User: Which surface does this minibinder cover on the tail fiber assembly protein from Paracoccus sp. MBLB3053?

Target sequence: MDEEEEAALLAEEARLAELLMQGTPNPVLHYAVIAPDGHSILQTGTCPADMVELQGGALFSLEAPGDVTDGTHYWDGEAFTAYPVRPGPWAAFDFEAGAWTDPRSEADLAAERAEAFTILRIARDRRLAACDWTQVPDNALSEVEREAWRVYRQALRDVPEMTTDPTSPSWPVPPAS

Starting binder: MDVEISVTDPEGRSAEVDEEEAERIARYEARRMAREAGEREALDRLRAELREELLAAARGASAVRLEGPPPIWLNFRRR

This is the structural model for those sequences.
């Protein structure tokens, strides 16, 4: 920036400061816009006090504490209330009860479990493929090493049957090469 | 369309401005931002945002935070 540009910026800064020196009080506040459900927070931000009620358009908008965000609080009709700890990504919040619920049906849970086993079997098959070279007759393994790989590969094939929680499988350790 | 415009600083002082003054203030903020980034690009972005906010104010109200040092708010509301 050259000297002429800097002088122009300082002049404009002084002009803005003089304008605002004659301004009226209008403190900058944190606000929250309440979603159409009447409880969840659609957005938060900062704006001058006289703009707070206008931020939501037709939606209810009000001053909020600075720690209130859409992820931390909801509007209970009288106050911003912190969400309790969420038990899992599946949880749905009941605003009247102030509590997380489990909306998943028995069928939903069965489908989730079936998908988790599908993913588990893909991961097992990839581990088997990674050691397919050990099963080629012309490999350089000793008989002791070949037996260790056969044991490992059988343990891999057993993983789906032996797994209770398919999202946390116990993988066998491959033999030392 | 009849839009009220004001400017607010971080100390919470507000003054009413007309469209010419609002654009002058936006140009000032763009020049301040350009000290930190590309001047032409910053100015073009602010000009586009200002025009969008004027159009939005025709349907309601909005407050635009301009991130210059210091930050300021340009506030648009329909009469």
């Amino acid at each position: 920036m050259d000297e002429e540009e800097e002088a122009a910026l300082l002049a404009e800064e002084a002009r803005l400061a003089e304008l605002l020196m004659q301004g009226t009080p209008n403190p900058v506040l944190h606000y929250a816009v309440i979603a159409p459900d009447g409880h969840s927070i659609l957005q938060t931000g900062t704006c001058p006090a006289d703009m707070v009620e206008l931020q939501g358009g037709a939606l209810f908008s009000l001053e909020a504490p600075g720690d209130v965000t859409d992820g931390t609080h909801y509007w209970d009709g009288e106050a911003f209330t912190a969400y309790p700890v969420r038990p899992g990504p599946w949880a749905a919040f009941d605003f009247e009860a102030g509590a997380w619920t489990d909306p998943r049906s028995e069928a939903d849970l069965a489908a989730e479990r079936a998908e988790a086993f599908t993913i588990l079997r893909i991961a097992r098959d990839r581990r088997l493929a990674a050691c397919d070279w050990t099963q080629v007759p012309d490999n350089a393994l000793s008989e002791v090493e070949r037996e260790a790989w056969r044991v490992y590969r059988q343990a891999l094939r057993d993983v789906p049957e032996m797994t209770t929680d398919p999202t946390s499988p116990s993988w066998p350790v491959p033999p030392a090469s | 369309m009849d839009v009220e415009i004001s400017v607010t600083d971080p100390e919470g002082r507000s003054a009413e401005v007309d469209e010419e003054e609002a654009e002058r203030i936006a140009r000032y903020e763009a020049r301040r931002m350009a000290r930190e980034a590309g001047e032409r690009e910053a100015l073009d972005r602010l000009r586009a945002e200002l025009r969008e906010e004027l159009l939005a104010a025709a349907r309601g109200a909005s407050a635009v935070r301009l991130e210059g040092p210091p930050p300021i708010w340009l506030n648009f509301r329909r009469r």

Reply: It covers the target's N-terminal helix, rich in leucine and glutamate, the following loop around N26, and a patch running from T46 into a short helix. Every structure and binding effect discussed here is predicted, not measured.

User: The first candidate combines A15V and N75S. What happens?

Reply: The binder's strand residues A15 and N75 start against the target's L19 and its P48 and M51, respectively. The modelled interface improves, making this the parent sequence. V15 keeps L19, S75 keeps only M51, and the binder's E21 now meets L19 too. Valine's larger greasy surface may suit the leucine, though neither mutation is tested alone.

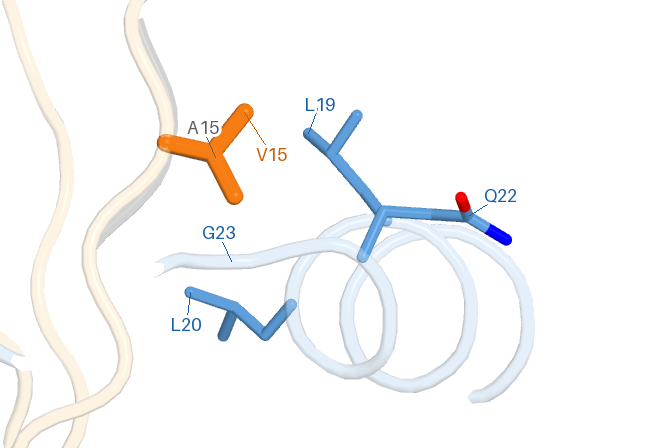
A15V near target L19 and L20, with the old side chain gray, the new one orange and target residues blue. Dashes in these pictures mark polar contacts in a single prediction; only those that persist from model to model count as bonds in the text.

User: What about S62I, S75W and R77Y?

Reply: The binder's S75 rests on the target's M51, which S62 only grazes, while R77 brushes D50, M51 and L54. The modelled interface deteriorates sharply, leaving no reliable placement for the binder. These bulky replacements may crowd the area around M51.

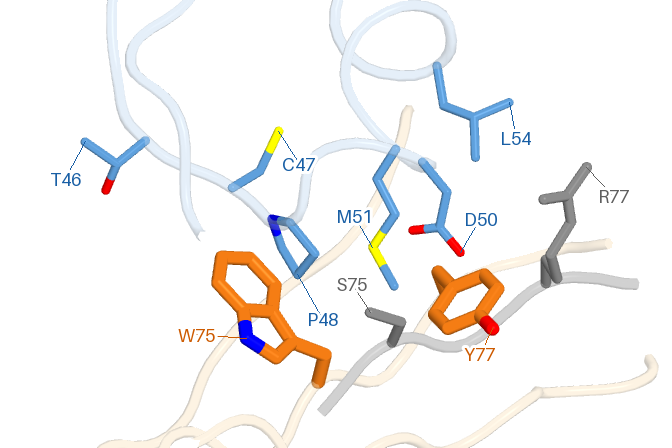
S75W and R77Y near target P48, D50, M51 and L54.

User: And E21W, Y28M and S75I?

Reply: On the binder's first helix, E21 pairs with the target's R15 and touches L19, while Y28 lies across L9, E12, E13 and L16. S75 meets M51. Here the modelled interface deteriorates badly, with no dependable binding position. Losing a salt bridge and a broad aromatic contact could each contribute.

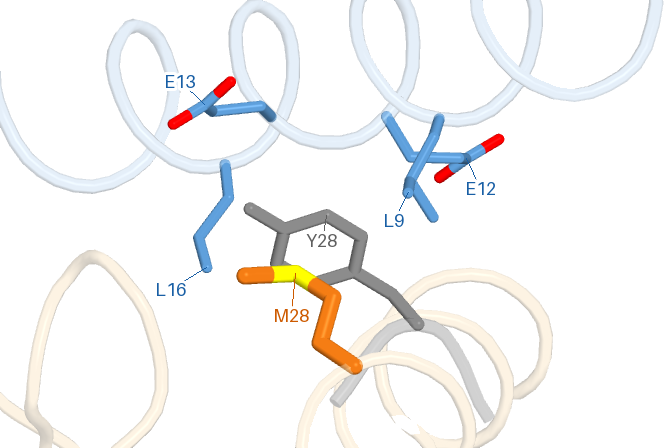
Y28M, overlaid on the parent's pose, near target L9, E12, E13 and L16.

User: How do S14A, R24G and R77D fare?

Reply: The binder's S14 hydrogen-bonds to the target's T24 backbone and to N26, R24 forms a salt bridge with E12, and R77 skims D50. A steep deterioration of the modelled interface follows, and the binder's position becomes uncertain. Plausibly, alanine lacks a useful hydroxyl, glycine loosens the helix, and aspartate repels D50.

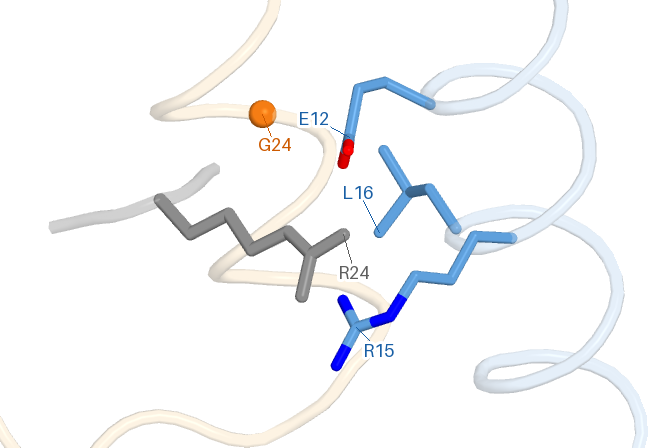
R24G, overlaid on the parent's pose, near target E12 and R15.

User: What comes of T8R, Y28E and R35Q?

Reply: The binder's T8 touches the target's P48, Y28 spans L9 through L16, and R35 reaches M1. The modelled interface deteriorates greatly, and no convincing complex emerges. Glutamate would face the acidic E12 and E13, and like methionine it lacks tyrosine's ring, but the other mutations may share responsibility.

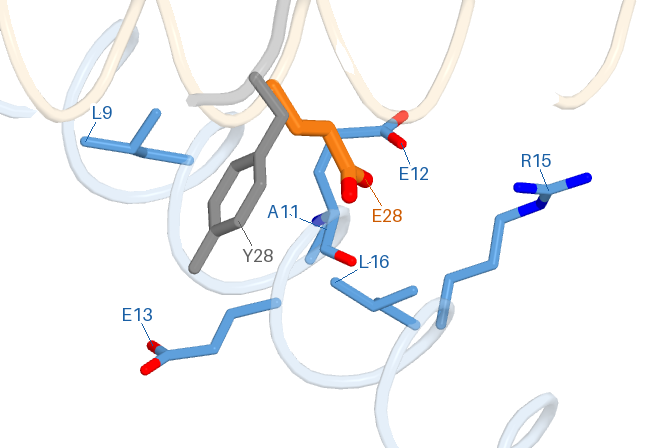
Y28E, overlaid on the parent's pose, near target L9, E12, E13 and L16.

User: Suppose we take D9I with W73S?

Reply: The binder's D9 sits against the target's L20. W73 covers V28, T46 and P48, and hydrogen-bonds to T46. The pair makes the modelled interface deteriorate severely, with no trustworthy pose. Serine probably cannot fill the tryptophan's place, although D9I may also matter.

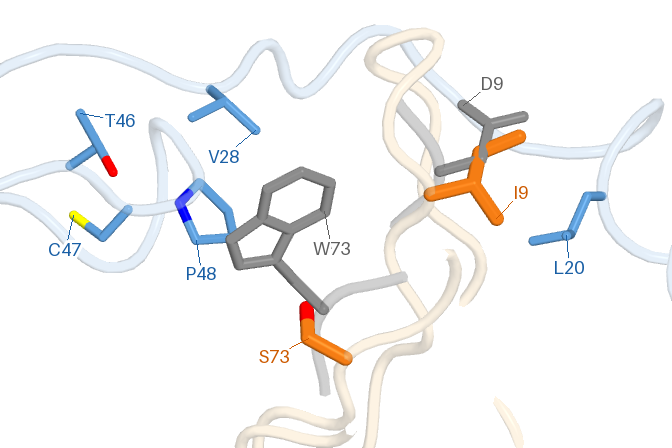
W73S and D9I near target L20, V28, T46 and P48.

User: What do A61G and S75N do?

Reply: The binder's loop residue A61 leans on the target's L54, and S75 on M51. The modelled interface improves, so both enter the parent sequence. G61 only brushes M51 and L54, while the restored N75 regains P48. New contacts join binder R13 to target G23, P69 to E13, and W73 to C47. Asparagine's reach or glycine's flexibility may help the binder settle, which hints that valine supplied the first gain.

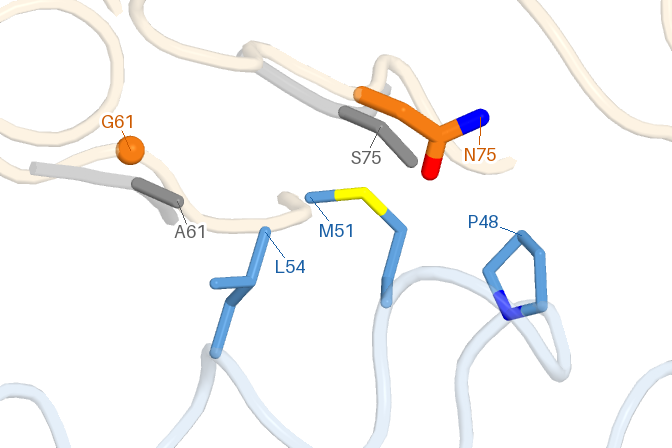
S75N and A61G near target P48, M51 and L54.

User: How about S62A, A63S and P69L?

Reply: The binder's S62 grazes the target's M51 and Q55, A63 nestles against M51, and P69 meets E13. The modelled interface deteriorates. A62 stays peripheral, S63 makes only faint contacts, and L69 has no lasting partner. Binder V7 also loses target L20, and R77 loses M51. A poorer fit at 63 or a looser loop at 69 could be responsible.

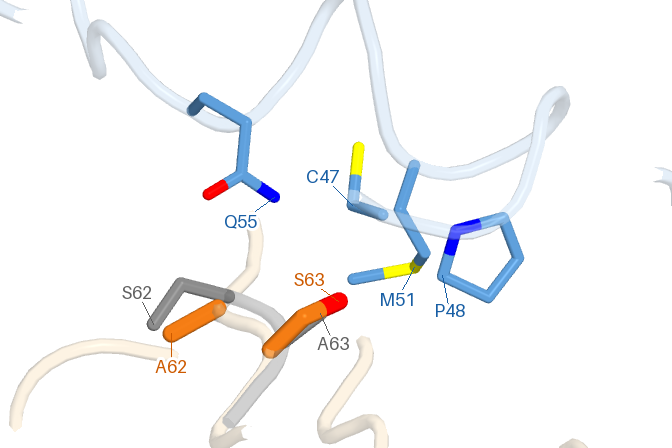
A63S and S62A near target P48, M51 and Q55.

User: And R77F alone?

Reply: In the current parent sequence, R77 hydrogen-bonds to the target's D50 backbone and lies along M51 and L54. The modelled interface deteriorates markedly. F77 retains only M51, and the binder's W73 loses its packing against T46. Phenylalanine's ring cannot donate that hydrogen bond, so arginine's long, polar side chain appears important.

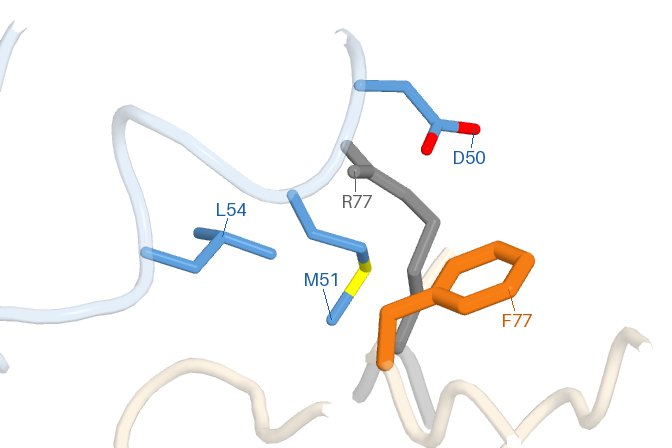
R77F near target D50, M51 and L54.

User: What follows from D9E and R24Y?

Reply: The binder's D9 contacts the target's L20, while R24 pairs with E12 and lies beside R15 despite their like charges. The modelled interface deteriorates heavily, without a credible docking position. Tyrosine, like glycine earlier, gives up the salt bridge, a possible cause that cannot be separated from D9E.

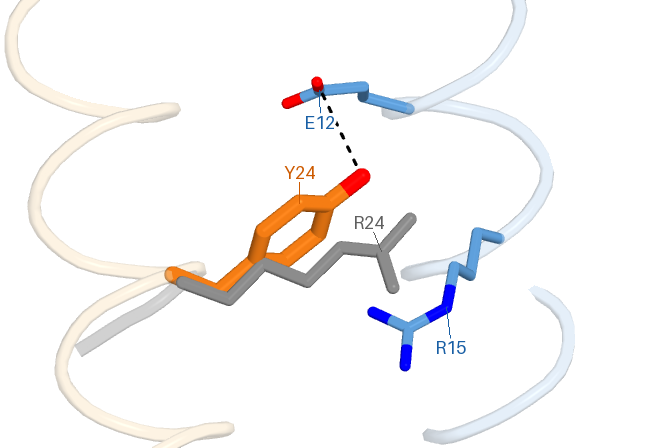
R24Y near target E12 and R15.

User: What about G12Q, R13M and R35P?

Reply: The binder's G12 shares a backbone hydrogen bond with the target's N26, R13 touches G23, and R35 pairs with E6. There is a large deterioration in the modelled interface. Q12 adds contacts with target P27 and V28, and M13 with T24 and P25, but P35 disengages. Binder V7, P69 and I72 also lose their hold on the target's first helix. Proline may distort the binder's helix as well as removing the salt bridge.

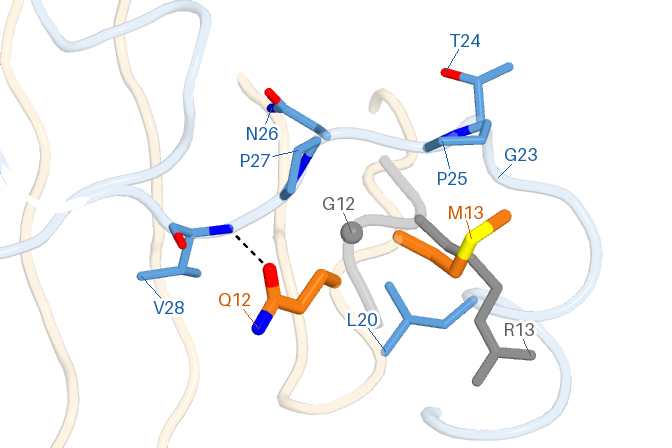
G12Q and R13M beside the target loop from G23 to V28.

User: Does R27E change anything?

Reply: R27, on the binder's first helix, has no persistent target contact. The modelled interface improves, and the parent sequence takes the mutation. E27 has no persistent contact either, so contacts do not explain the gain. Glutamate might stabilize this arginine-rich helix.

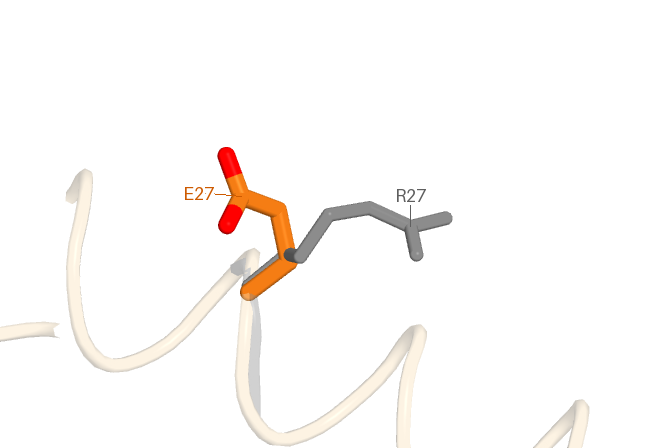
R27E, with no target residue close enough to draw.

User: And I25V, E29V and R32Y on that helix?

Reply: The binder's I25 rests against the target's L16, E29 has no regular partner, and R32 touches L9 and forms a salt bridge with E13. Together they improve the modelled interface and are carried forward. Yet V25 merely grazes L16, Y32 merely grazes L9, and V29 stays clear. The salt bridge is evidently dispensable here, and these lighter contacts leave the improvement unexplained.

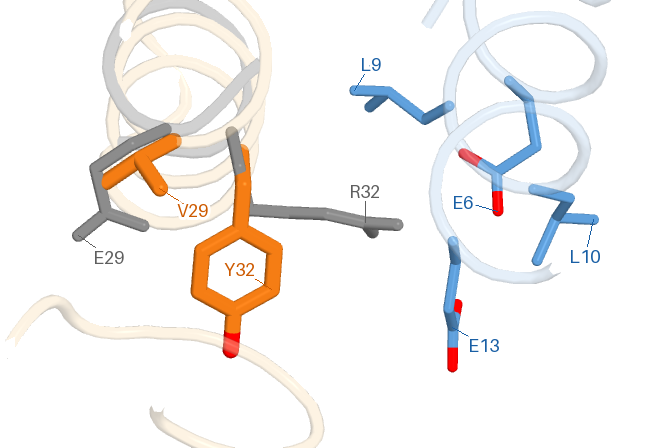
R32Y and E29V near target L9 and E13.

User: How do V25I, P69V and I72V compare?

Reply: The binder's V25 brushes the target's L16, I72 presses against it, and P69 meets E13. The modelled interface deteriorates drastically, leaving the placement unresolved. Earlier parents tolerate I25, so suspicion falls on losing the proline or shortening the side chain at 72.

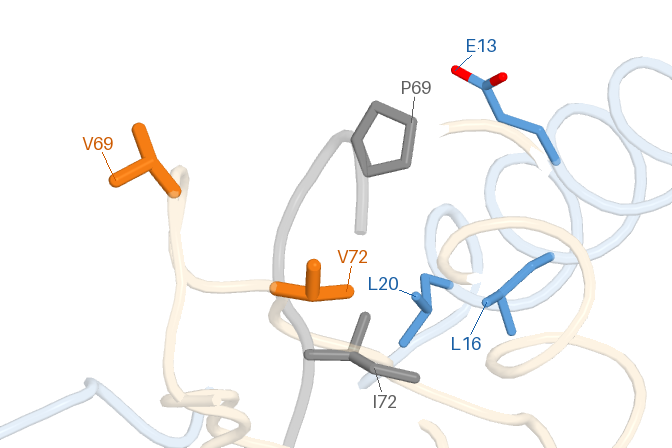
I72V and P69V, overlaid on the parent's pose, near target E13, L16 and L20.

User: What does P69H do by itself?

Reply: It replaces the binder's loop proline beside the target's E13. The modelled interface deteriorates strongly, and no reliable arrangement remains. This isolates position 69 as sensitive. Proline's rigid ring probably shapes the loop, which also fits the leucine and valine candidates.

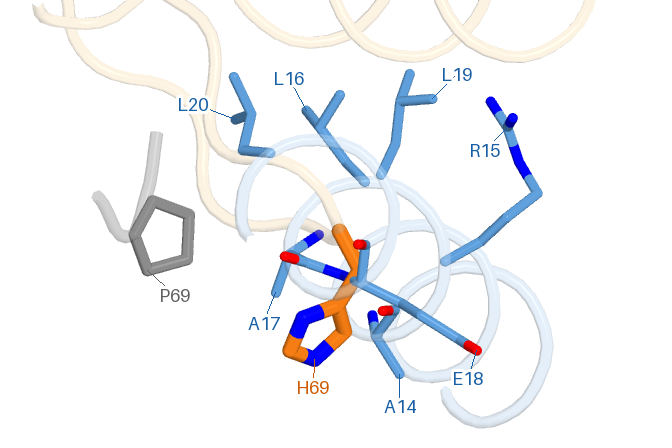
P69H, overlaid on the parent's pose, near target R15, L16 and L20.

User: And A63Y?

Reply: The binder's A63 sits against the target's M51, its backbone hydrogen-bonded to Q55. The modelled interface deteriorates substantially. Y63 touches M51 and L54 but loses that bond, while binder R13, V15 and W73 lose target G23, L20 and V28, respectively. The large ring likely shifts the binder, suggesting that a small side chain fits better.

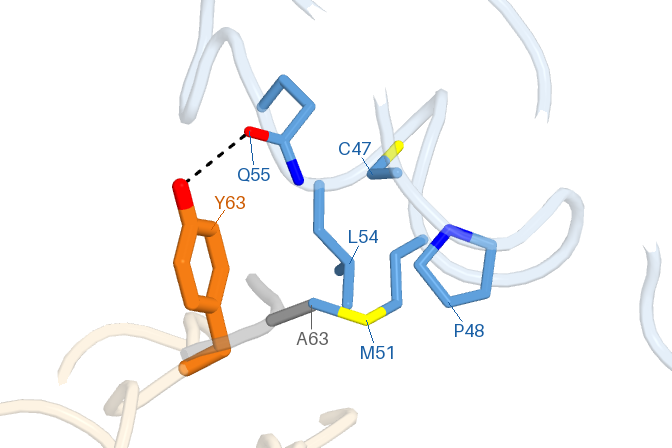
A63Y near target M51, L54 and Q55.

User: Which design comes out best overall?

Reply: The parent sequence carrying A15V, I25V, R27E, E29V, R32Y and A61G. Its modelled interface is confidently predicted and greatly improved over the start.

Final binder: MDVEISVTDPEGRSVEVDEEEAERVAEYVARYMAREAGEREALDRLRAELREELLAAARGGSAVRLEGPPPIWLNFRRR

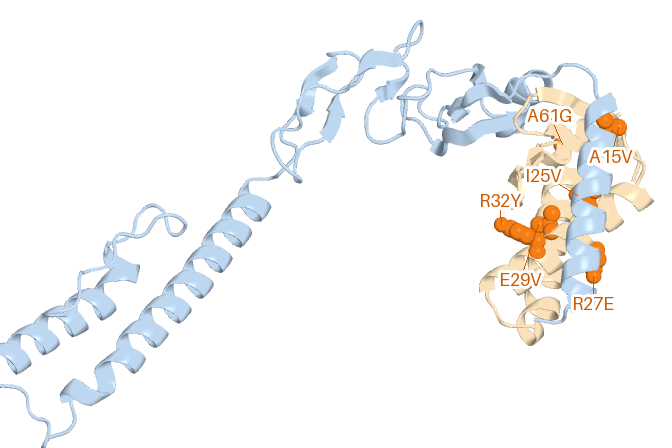
The final complex, with the target pale blue, the binder pale orange and side chains that differ from the start as orange spheres.

User: So what does this target want from a binder?

Reply: The predictions favor greasy contacts along the target's L9, L16, L19 and L20, supplied by the binder's Y28, I72, V15 and V7. Charged partners flank them, with binder E21 facing target R15, R24 facing E12, and R35 facing E6. The binder's G12 and S14 hydrogen-bond to the target's loop. On the patch from T46 to Q55, the favored binder has a broad aromatic W73, a polar N75, a small A63 and a hydrogen-bonding R77.

Single mutations give the firmest guidance: keep P69, avoid aromatic bulk at 63 and phenylalanine at 77, and prefer glutamate to arginine at 27. The other preferences rest on contacts and combined mutations, so they are less certain. Above all, the predictions discourage adding local contacts at the expense of the binder's fit across the whole surface.